How does a small protein grip a site that is both greasy and charged? This one, on a bacterial glycine zipper family protein, offers a helical stretch rich in isoleucine beside a region of lysines and aromatic rings. A binder must cover the first while satisfying the polar groups of the second. All structures and binding effects here are a model's predictions, presumably reasonable, but never measured.

Target sequence: MKLIIGPNIDEKNVRLDFKASPSKPENIPSYTIKGNKADEFVKEYNAQSERLKTTTKVCVATGGVVGWLAALETLANKTHNKMISAIGFPIGMIAGGIVSSIISYEQKNKLMDKYQVKKYKN

Starting binder, an 85-residue minibinder: DDKDELKEIIKNNKKKVKKALKKAKKKGNKDAILFAKLAIKVYDDMEKIIDFLLMDDDNYDVRSFLTKIISEILNIIAKIAKALL

Predicted complex (target, then binder):
């Protein structure tokens, strides 16, 4: 979902919303920021979000390959059937997903701190 | 929500793999037994980390992608466990 500039809260502060999508038909009020920083933050946030989609795909794919190779090594003494080591691919993909979630959370928080963005309260 | 969806998928697929494990033990199929036991451990571990995996409430694109991929992975694991029988 894209972040967009919402209504002014007061003379100095603006609300930021996630734009409506087919799965969420209304904008989602999410943050507050100083008005003079809103355009720059929204631009960086949306650019970062696009990069994080790629990072997640890479982490999941890399995790799957590493998980599969690790399973081949660790199960070599337990089975002759290499198809059993296929369990390593799902395990690795899940681990890659965890890594990408940590990266996404940390990068988002770093950007929010840089621009002093706050959660929007009703 | 997506956490509840994943928890339900884990629950349902774990039941399927437990049935496959029982059949594998009855047949003496060592490879099917090993895979089913590993799969059950994956489901148990996944239950423990799901809140951490989806910890960013407003990272909708990443959460949506992860929920979709993990759901497919959890379903495929159960299909492999059955196919090994």
């Amino acid at each position: 979902m894209k972040l967009i500039i919402g209504p002014n809260i007061d003379e100095k502060n603006v609300r930021l919303d996630f734009k409506a999508s087919p799965s969420k038909p209304e904008n989602i009020p999410s943050y507050t920021i100083k008005g003079n920083k809103a355009d720059e933050f929204v631009k960086e946030y949306n650019a970062q979000s696009e990069r994080l989609k790629t990072t997640t795909k890479v982490c999941v794919a890399t995790g799957g390959v590493v998980g599969w190779l690790a399973a081949l090594e660790t199960l070599a003494n337990k089975t002759h059937n290499k198809m059993i080591s296929a369990i390593g691919f799902p395990i690795g993909m899940i681990a890659g997903g965890i890594v990408s979630s940590i990266i996404s959370y940390e990068q988002k928080n770093k950007l929010m701190d840089k621009y002093q963005v706050k959660k929007y309260k009703n | 929500d997506d956490k509840d969806e994943l928890k339900e998928i884990i629950k349902n697929n774990k039941k399927k793999v437990k049935k496959a494990l029982k059949k594998a033990k009855k047949k003496g199929n060592k490879d099917a037994i090993l895979f089913a036991k590993l799969a059950i451990k994956v489901y148990d571990d996944m239950e423990k980390i799901i809140d951490f995996l989806l910890m960013d409430d407003d990272n909708y694109d990443v959460r949506s992608f992860l929920t979709k991929i993990i759901s497919e992975i959890l379903n495929i694991i159960a299909k492999i466990a059955k196919a090994l029988l």

The binder meets the target with its second and third helices and the loop between them. Each design makes replacements in the incumbent, the best binder so far.

Problem: In the computational model, does D31S/D61E tighten or loosen the complex?

Solution: It loosens it greatly. Binder Asp31 hydrogen-bonds to target Thr79, while binder Asp61 bonds to the backbone of target Met1 and pairs with Lys53. Serine removes a charge and glutamate lengthens a side chain. Either could upset these polar anchors, but the variant has no reliable pose to inspect.

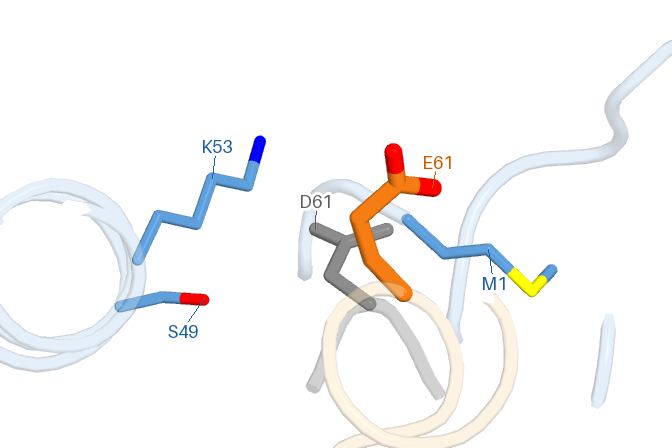
D61E laid onto the earlier pose near Met1 and Lys53, with the old side chain gray, the new orange and target residues blue. Here and below, any dashes link polar atoms that lie close in one sampled model; the text goes by what most predictions agree on, which may be fewer bonds.

Problem: If we make F35M/M46L, do we lose predicted affinity?

Solution: No, it is about the same. Binder position 35 still rests on target Ile84 and Ile87, and position 46 on Ile94. These greasy patches apparently accept more than one hydrophobic shape. We keep the incumbent.

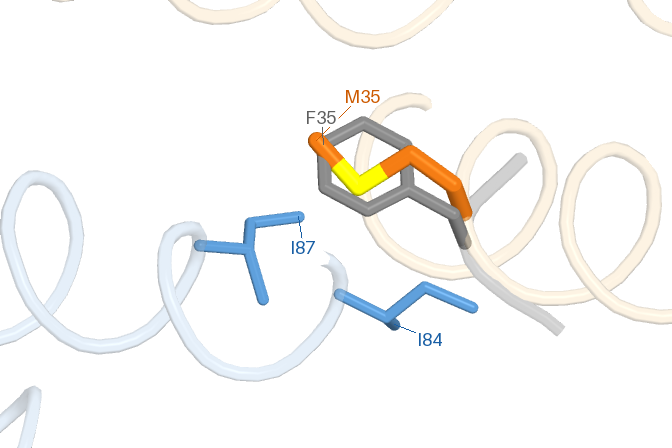
F35M beside target Ile84 and Ile87.

Problem: Which direction does modelled binding move with I49E/Y60V?

Solution: It stays roughly flat. Binder Glu49 still touches target Ile98. Binder Val60 keeps target Met1 but loses Phe18 and Ile28, which the tyrosine reached. In this pose the ring seems dispensable, though neither replacement is adopted.

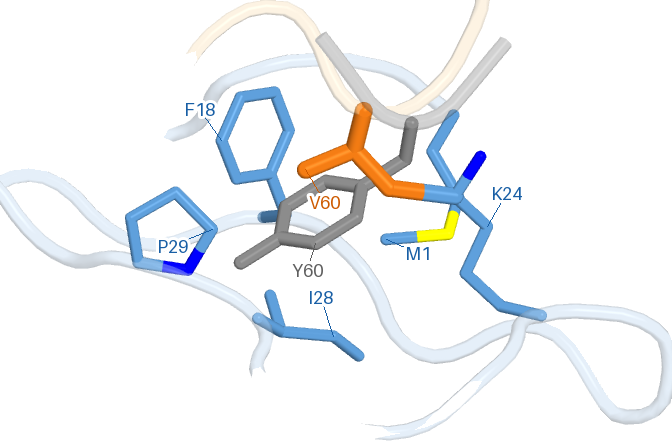
Y60V with target Met1, Phe18 and Ile28.

Problem: Is the L34F/D61P/V62L/L66F variant predicted to hold on as well as before?

Solution: No, far less well, and it finds no dependable pose. Binder Leu34 lay against target Thr79 and Ile84, and binder Val62 and Leu66 by Thr56. All three grow, while proline removes the carboxylate of binder Asp61. Crowding or lost polar bonds could be responsible.

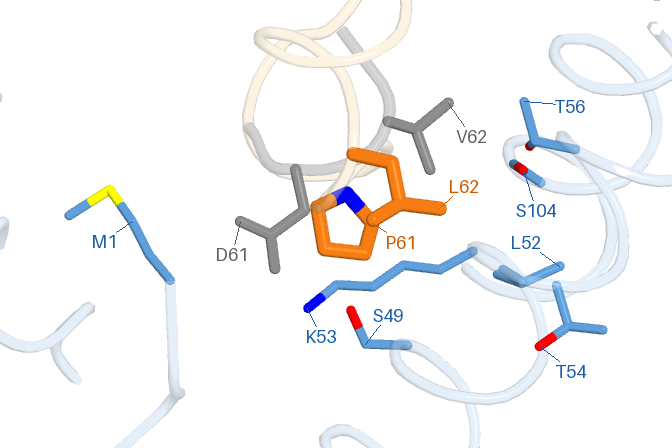
D61P/V62L laid onto the earlier pose near target Met1, Lys53 and Thr56.

Problem: Does D31H/V42F tighten or loosen the modelled complex?

Solution: It loosens it sharply, leaving the placement uncertain. Histidine replaces the binder aspartate that bonds to target Thr79, and phenylalanine replaces the compact valine against target Ile91. Either ring may be too bulky for its place.

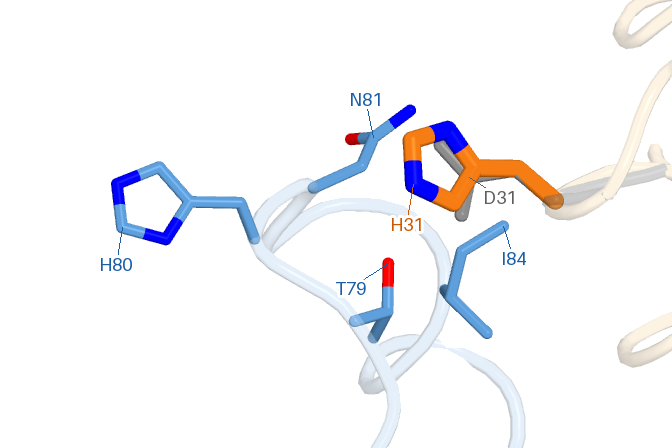
D31H laid onto the earlier pose near target Thr79 and Ile84.

Problem: If we make N59H/F65E, do we lose computed affinity?

Solution: No, we gain it, and this becomes the incumbent. In the binder's loop, Asn59 only grazed target Ser104, whereas His59 lies against Leu52 and Lys108. Binder Glu65 gives up the phenylalanine's contact with target Thr56 but forms a salt bridge with Lys57. Better packing and charge pairing may both contribute.

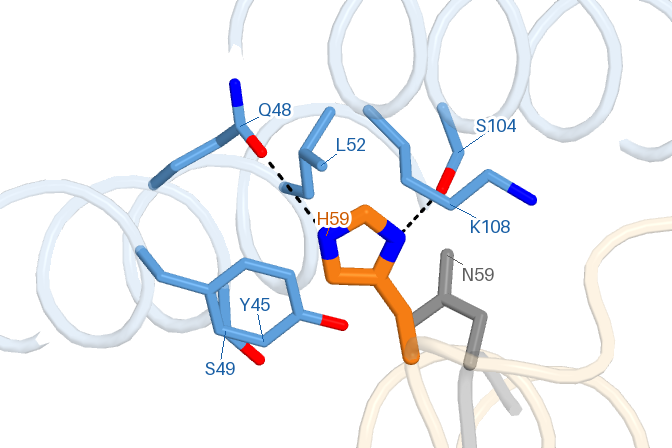
N59H with target Leu52, Ser104 and Lys108.

Problem: Which way does predicted binding move with H59K/D61L?

Solution: Downward. Binder Lys59 leaves target Leu52 and Lys108 for Phe18 and Ile28. Binder Leu61 loses the hydrogen bond to target Met1 and hardly engages anything. Removing the aspartate also ends a close approach to the like-charged target Glu50, but any relief seems outweighed.

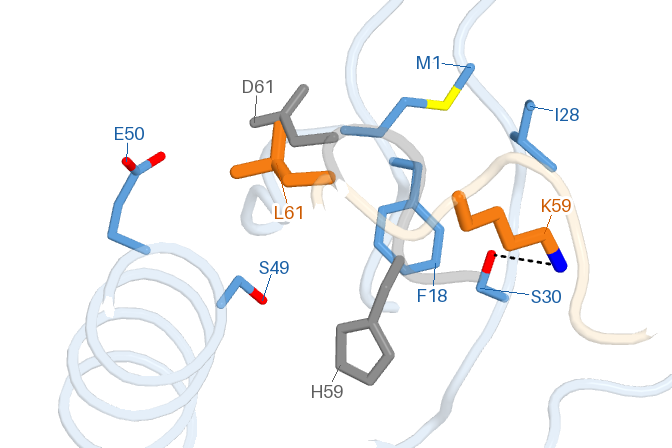
H59K/D61L near target Met1, Phe18, Ile28 and Glu50, with the old binder laid onto the new pose.

Problem: In the model, does R63K/I76L hold onto the target as well as before?

Solution: Yes, and far better, so it is the new incumbent. Neither old residue had a steady partner, and binder Lys63 and Leu76 merely brush target Tyr105 and Met93, respectively. Those touches hardly explain the gain. However, the whole pose shifts: binder His59 and the backbone of Asp58 now hydrogen-bond to target Tyr31, and binder Phe35 reaches target Ala86. The benefit may lie in this reseating.

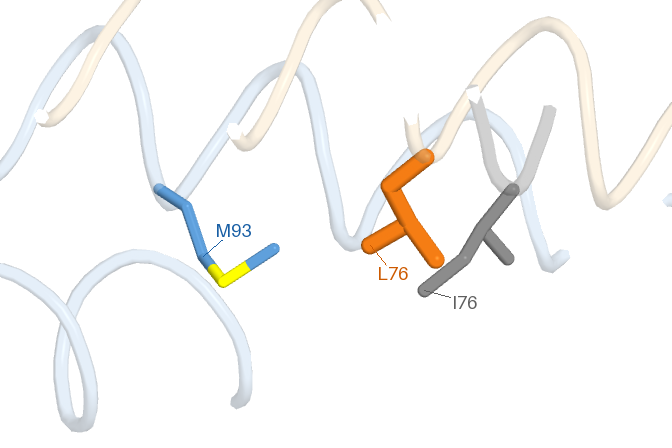
I76L beside target Met93.

Problem: Does S71T/I80L tighten or loosen the predicted complex?

Solution: Neither; it is essentially unchanged, and the incumbent stays. Binder position 71 has no lasting contact either way. Binder Leu80 comes just within reach of target Ala86 and Pro90, probably too lightly to matter here.

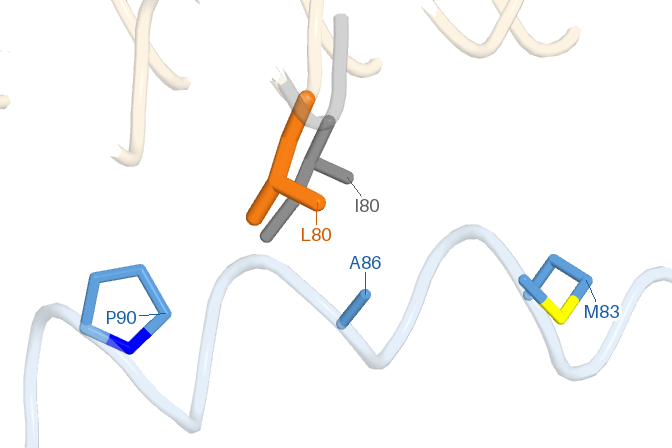
I80L near target Ala86 and Pro90.

Problem: If we make A39K/D61N, do we lose modelled affinity?

Solution: Yes, heavily, and no convincing pose remains. In the shifted incumbent, binder Asp61 hydrogen-bonds to target Tyr45 and forms a salt bridge with Lys108, which neutral asparagine cannot do. Binder Lys39 also puts a long, charged chain where alanine skimmed target Ile87. Either could be costly.

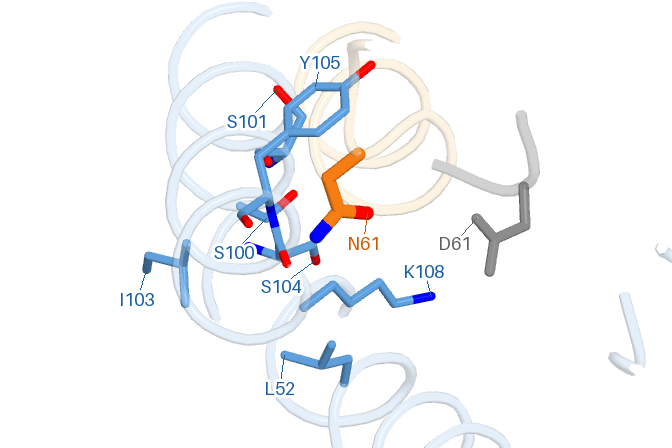
D61N laid onto the earlier pose near target Ser104, Tyr105 and Lys108.

Problem: Which direction does computed binding take with M46L/Y60L?

Solution: Steeply downward. Binder Leu46 loses the methionine's hold on target Ile94. Binder Tyr60 covered target Met1, Phe18 and Ile28 and hydrogen-bonded to Lys24; leucine keeps only Phe18. Both positions tolerated change earlier, so the shifted pose may depend more on their reach.

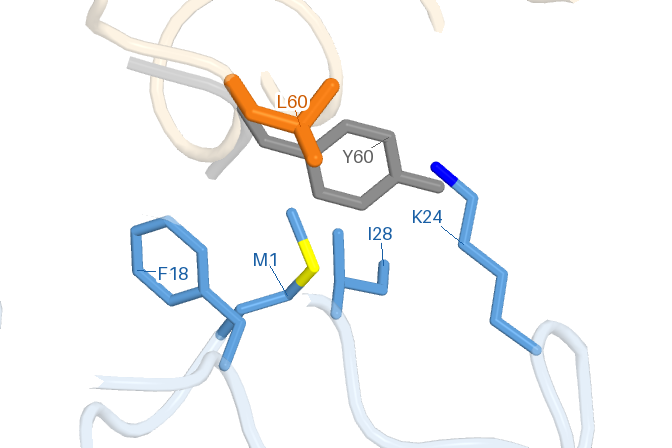
Y60L with target Met1, Phe18, Lys24 and Ile28.

Problem: Is F35M/I69M/I73V/I80P expected to hold on as well as the incumbent?

Solution: No, much less well. Binder Met35 trades target Ala86 for Ile84, binder Met69 gains target Met93, Ile94 and Gly97, and binder Val73 keeps the isoleucine's partners. These contacts do not explain the loss. Binder Pro80 has no steady partner, but proline lacks a backbone NH and may distort the third helix; fittingly, nearby binder Leu84 loses target Met83.

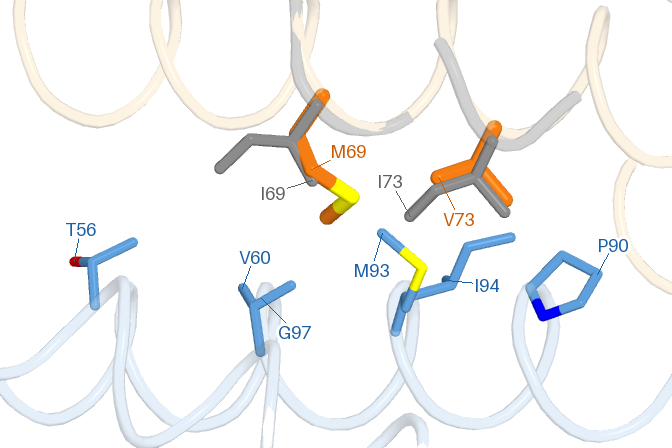
I69M/I73V with target Pro90, Met93, Ile94 and Gly97.

Problem: In the model, does L38R/H59Y tighten or loosen the complex?

Solution: It loosens it considerably. Binder Leu38 sat against target Ile87, which the charged arginine scarcely reaches. Binder His59 hydrogen-bonded to target Tyr31 and Asn109; the larger tyrosine lies against Tyr45 and Lys108 and makes neither bond. Both replacements plausibly hurt.

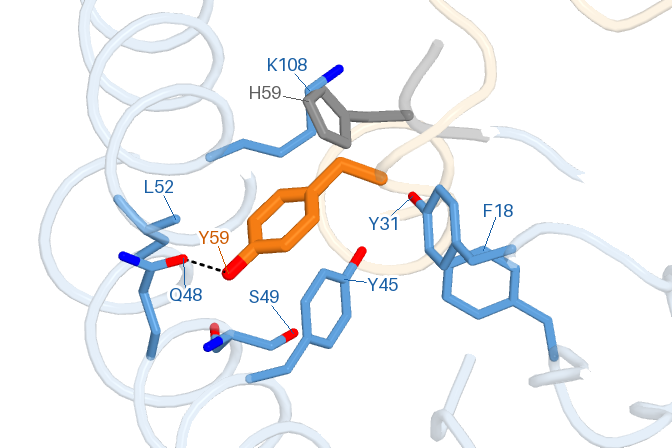
H59Y with target Tyr31, Tyr45 and Lys108.

Problem: If we make L34K/H59N, does predicted affinity fall?

Solution: Yes, a long way, and the model cannot place the binder with confidence. Lysine brings charge to where binder Leu34 met target Ile84. Asparagine at binder position 59 can hydrogen-bond, but lacks the ring that nestled against target Tyr105, Lys108 and Met112. We cannot separate the two effects.

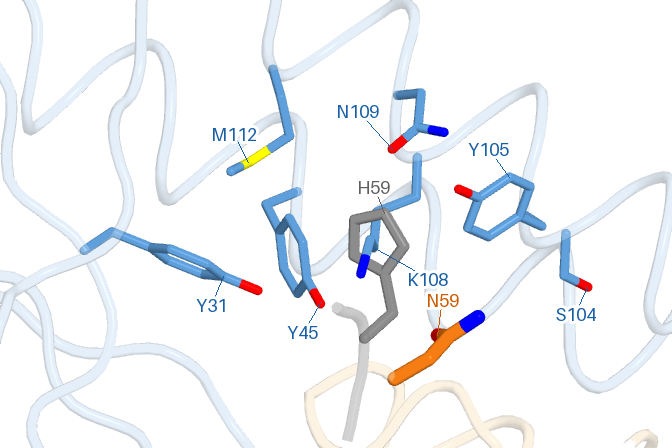
H59N with target Tyr31, Tyr105, Lys108, Asn109 and Met112.

Problem: Where does modelled binding go with V62L/L76E?

Solution: Far downward. Binder Leu62 keeps target Ser101, Ser104 and Tyr105 but loses Lys108, and its neighbor Asp61 slips off target Tyr45. Binder Glu76 loses the leucine's light touch on target Met93. Extra bulk may displace the start of the third helix, and a carboxylate may suit the greasy stretch poorly.

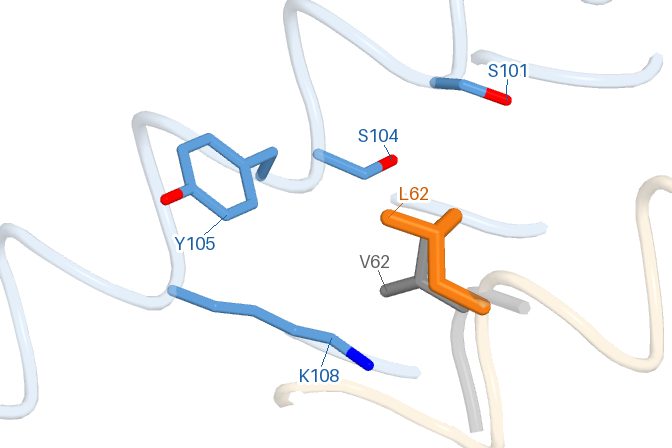
V62L with target Ser101, Ser104, Tyr105 and Lys108.

Problem: Does M46Y/D57T hold on as well as before in the prediction?

Solution: No, less well. Binder Tyr46 still meets target Ile94, and Thr57 gives up only a faint contact with target Lys119. Next door, however, binder Asp58 loses its backbone bond to target Tyr31 and its salt bridge with Lys119, suggesting that the loop has been disturbed.

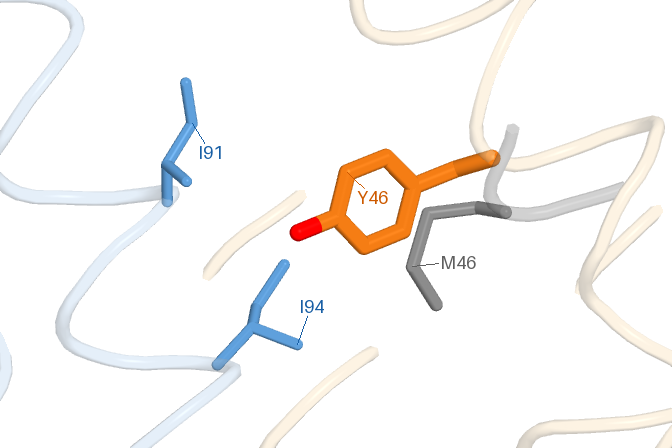
M46Y beside target Ile91 and Ile94.

Problem: Does D61N/L84V tighten or loosen the computed complex?

Solution: It loosens it severely, with no trustworthy pose. Valine shortens the binder side chain that touched target Met83, and asparagine again removes the charge facing target Lys108. Two large losses sharing D61N point toward that salt bridge, although neither isolates it.

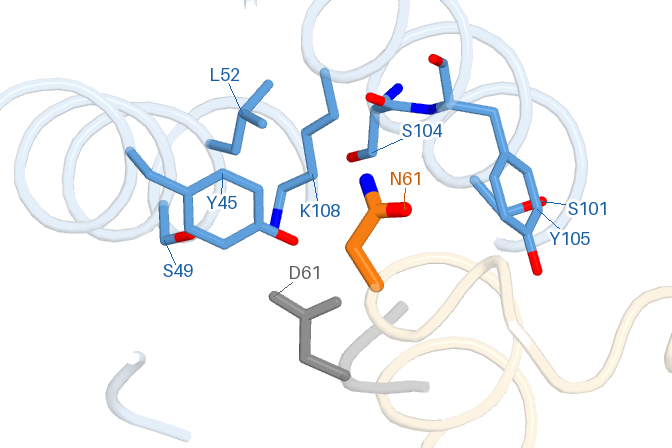
D61N laid onto the earlier pose near target Tyr45 and Lys108.

Problem: If we make F35V/S64A/I73G/I80L, do we lose predicted affinity?

Solution: No, we gain it, and the incumbent changes. Binder Val35 keeps target Ile87 and trades Ala86 for Ile84, while Ala64, like the serine, only skims target Met1. Binder Gly73 gives up most of the isoleucine's packing on target Pro90, Met93 and Ile94, yet binder Leu80 now settles onto Ala86, Ile87 and Pro90. Since I80L brought no gain alongside S71T, the smaller residues at 35 and 73 may be what lets it move in.

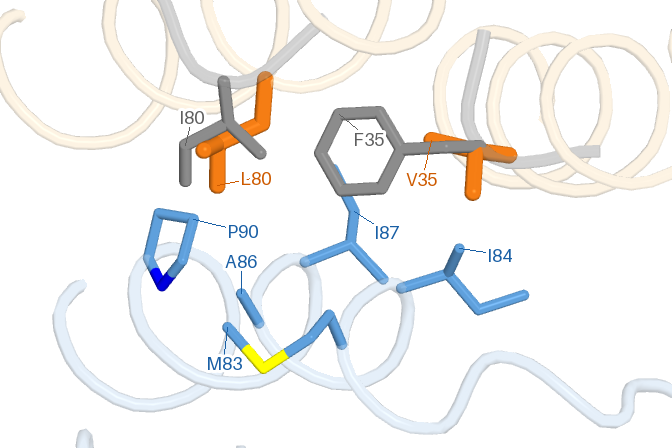
F35V/I80L with target Ile84, Ala86, Ile87 and Pro90.

That design is the best overall, carrying N59H/F65E, R63K/I76L and F35V/S64A/I73G/I80L. Its interface is confidently modelled, and it is predicted to bind far better than the start.

Final binder: DDKDELKEIIKNNKKKVKKALKKAKKKGNKDAILVAKLAIKVYDDMEKIIDFLLMDDDHYDVKAELTKIISEGLNLIAKLAKALL

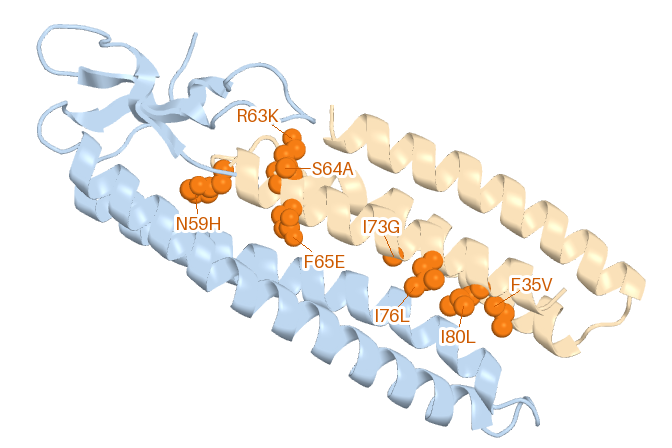
The final complex, with the target pale blue, the binder pale orange and side chains that differ from the start as orange spheres.

So what does this target want? At its polar region, the predictions favor a binder with histidine at 59 to bond to target Tyr31 and Asn109, tyrosine at 60 to cover Phe18 and reach Lys24, aspartate at 61 for Tyr45 and Lys108, and a compact valine at 62. Farther along, they favor keeping binder Asp31 against target Thr79.

Along the target's greasy stretch from Ile84 to Ile98, they favor close-fitting nonpolar side chains: the binder's Val35, Val42, Met46, Leu53, Leu66, Ile77 and Leu80, with room left at 73. They disfavor replacing binder Asp61, putting charge at 34, 38, 39 or 76, adding bulk at 42 or 62, and placing proline in the third helix. Because replacements always came in groups, each of these preferences remains an inference.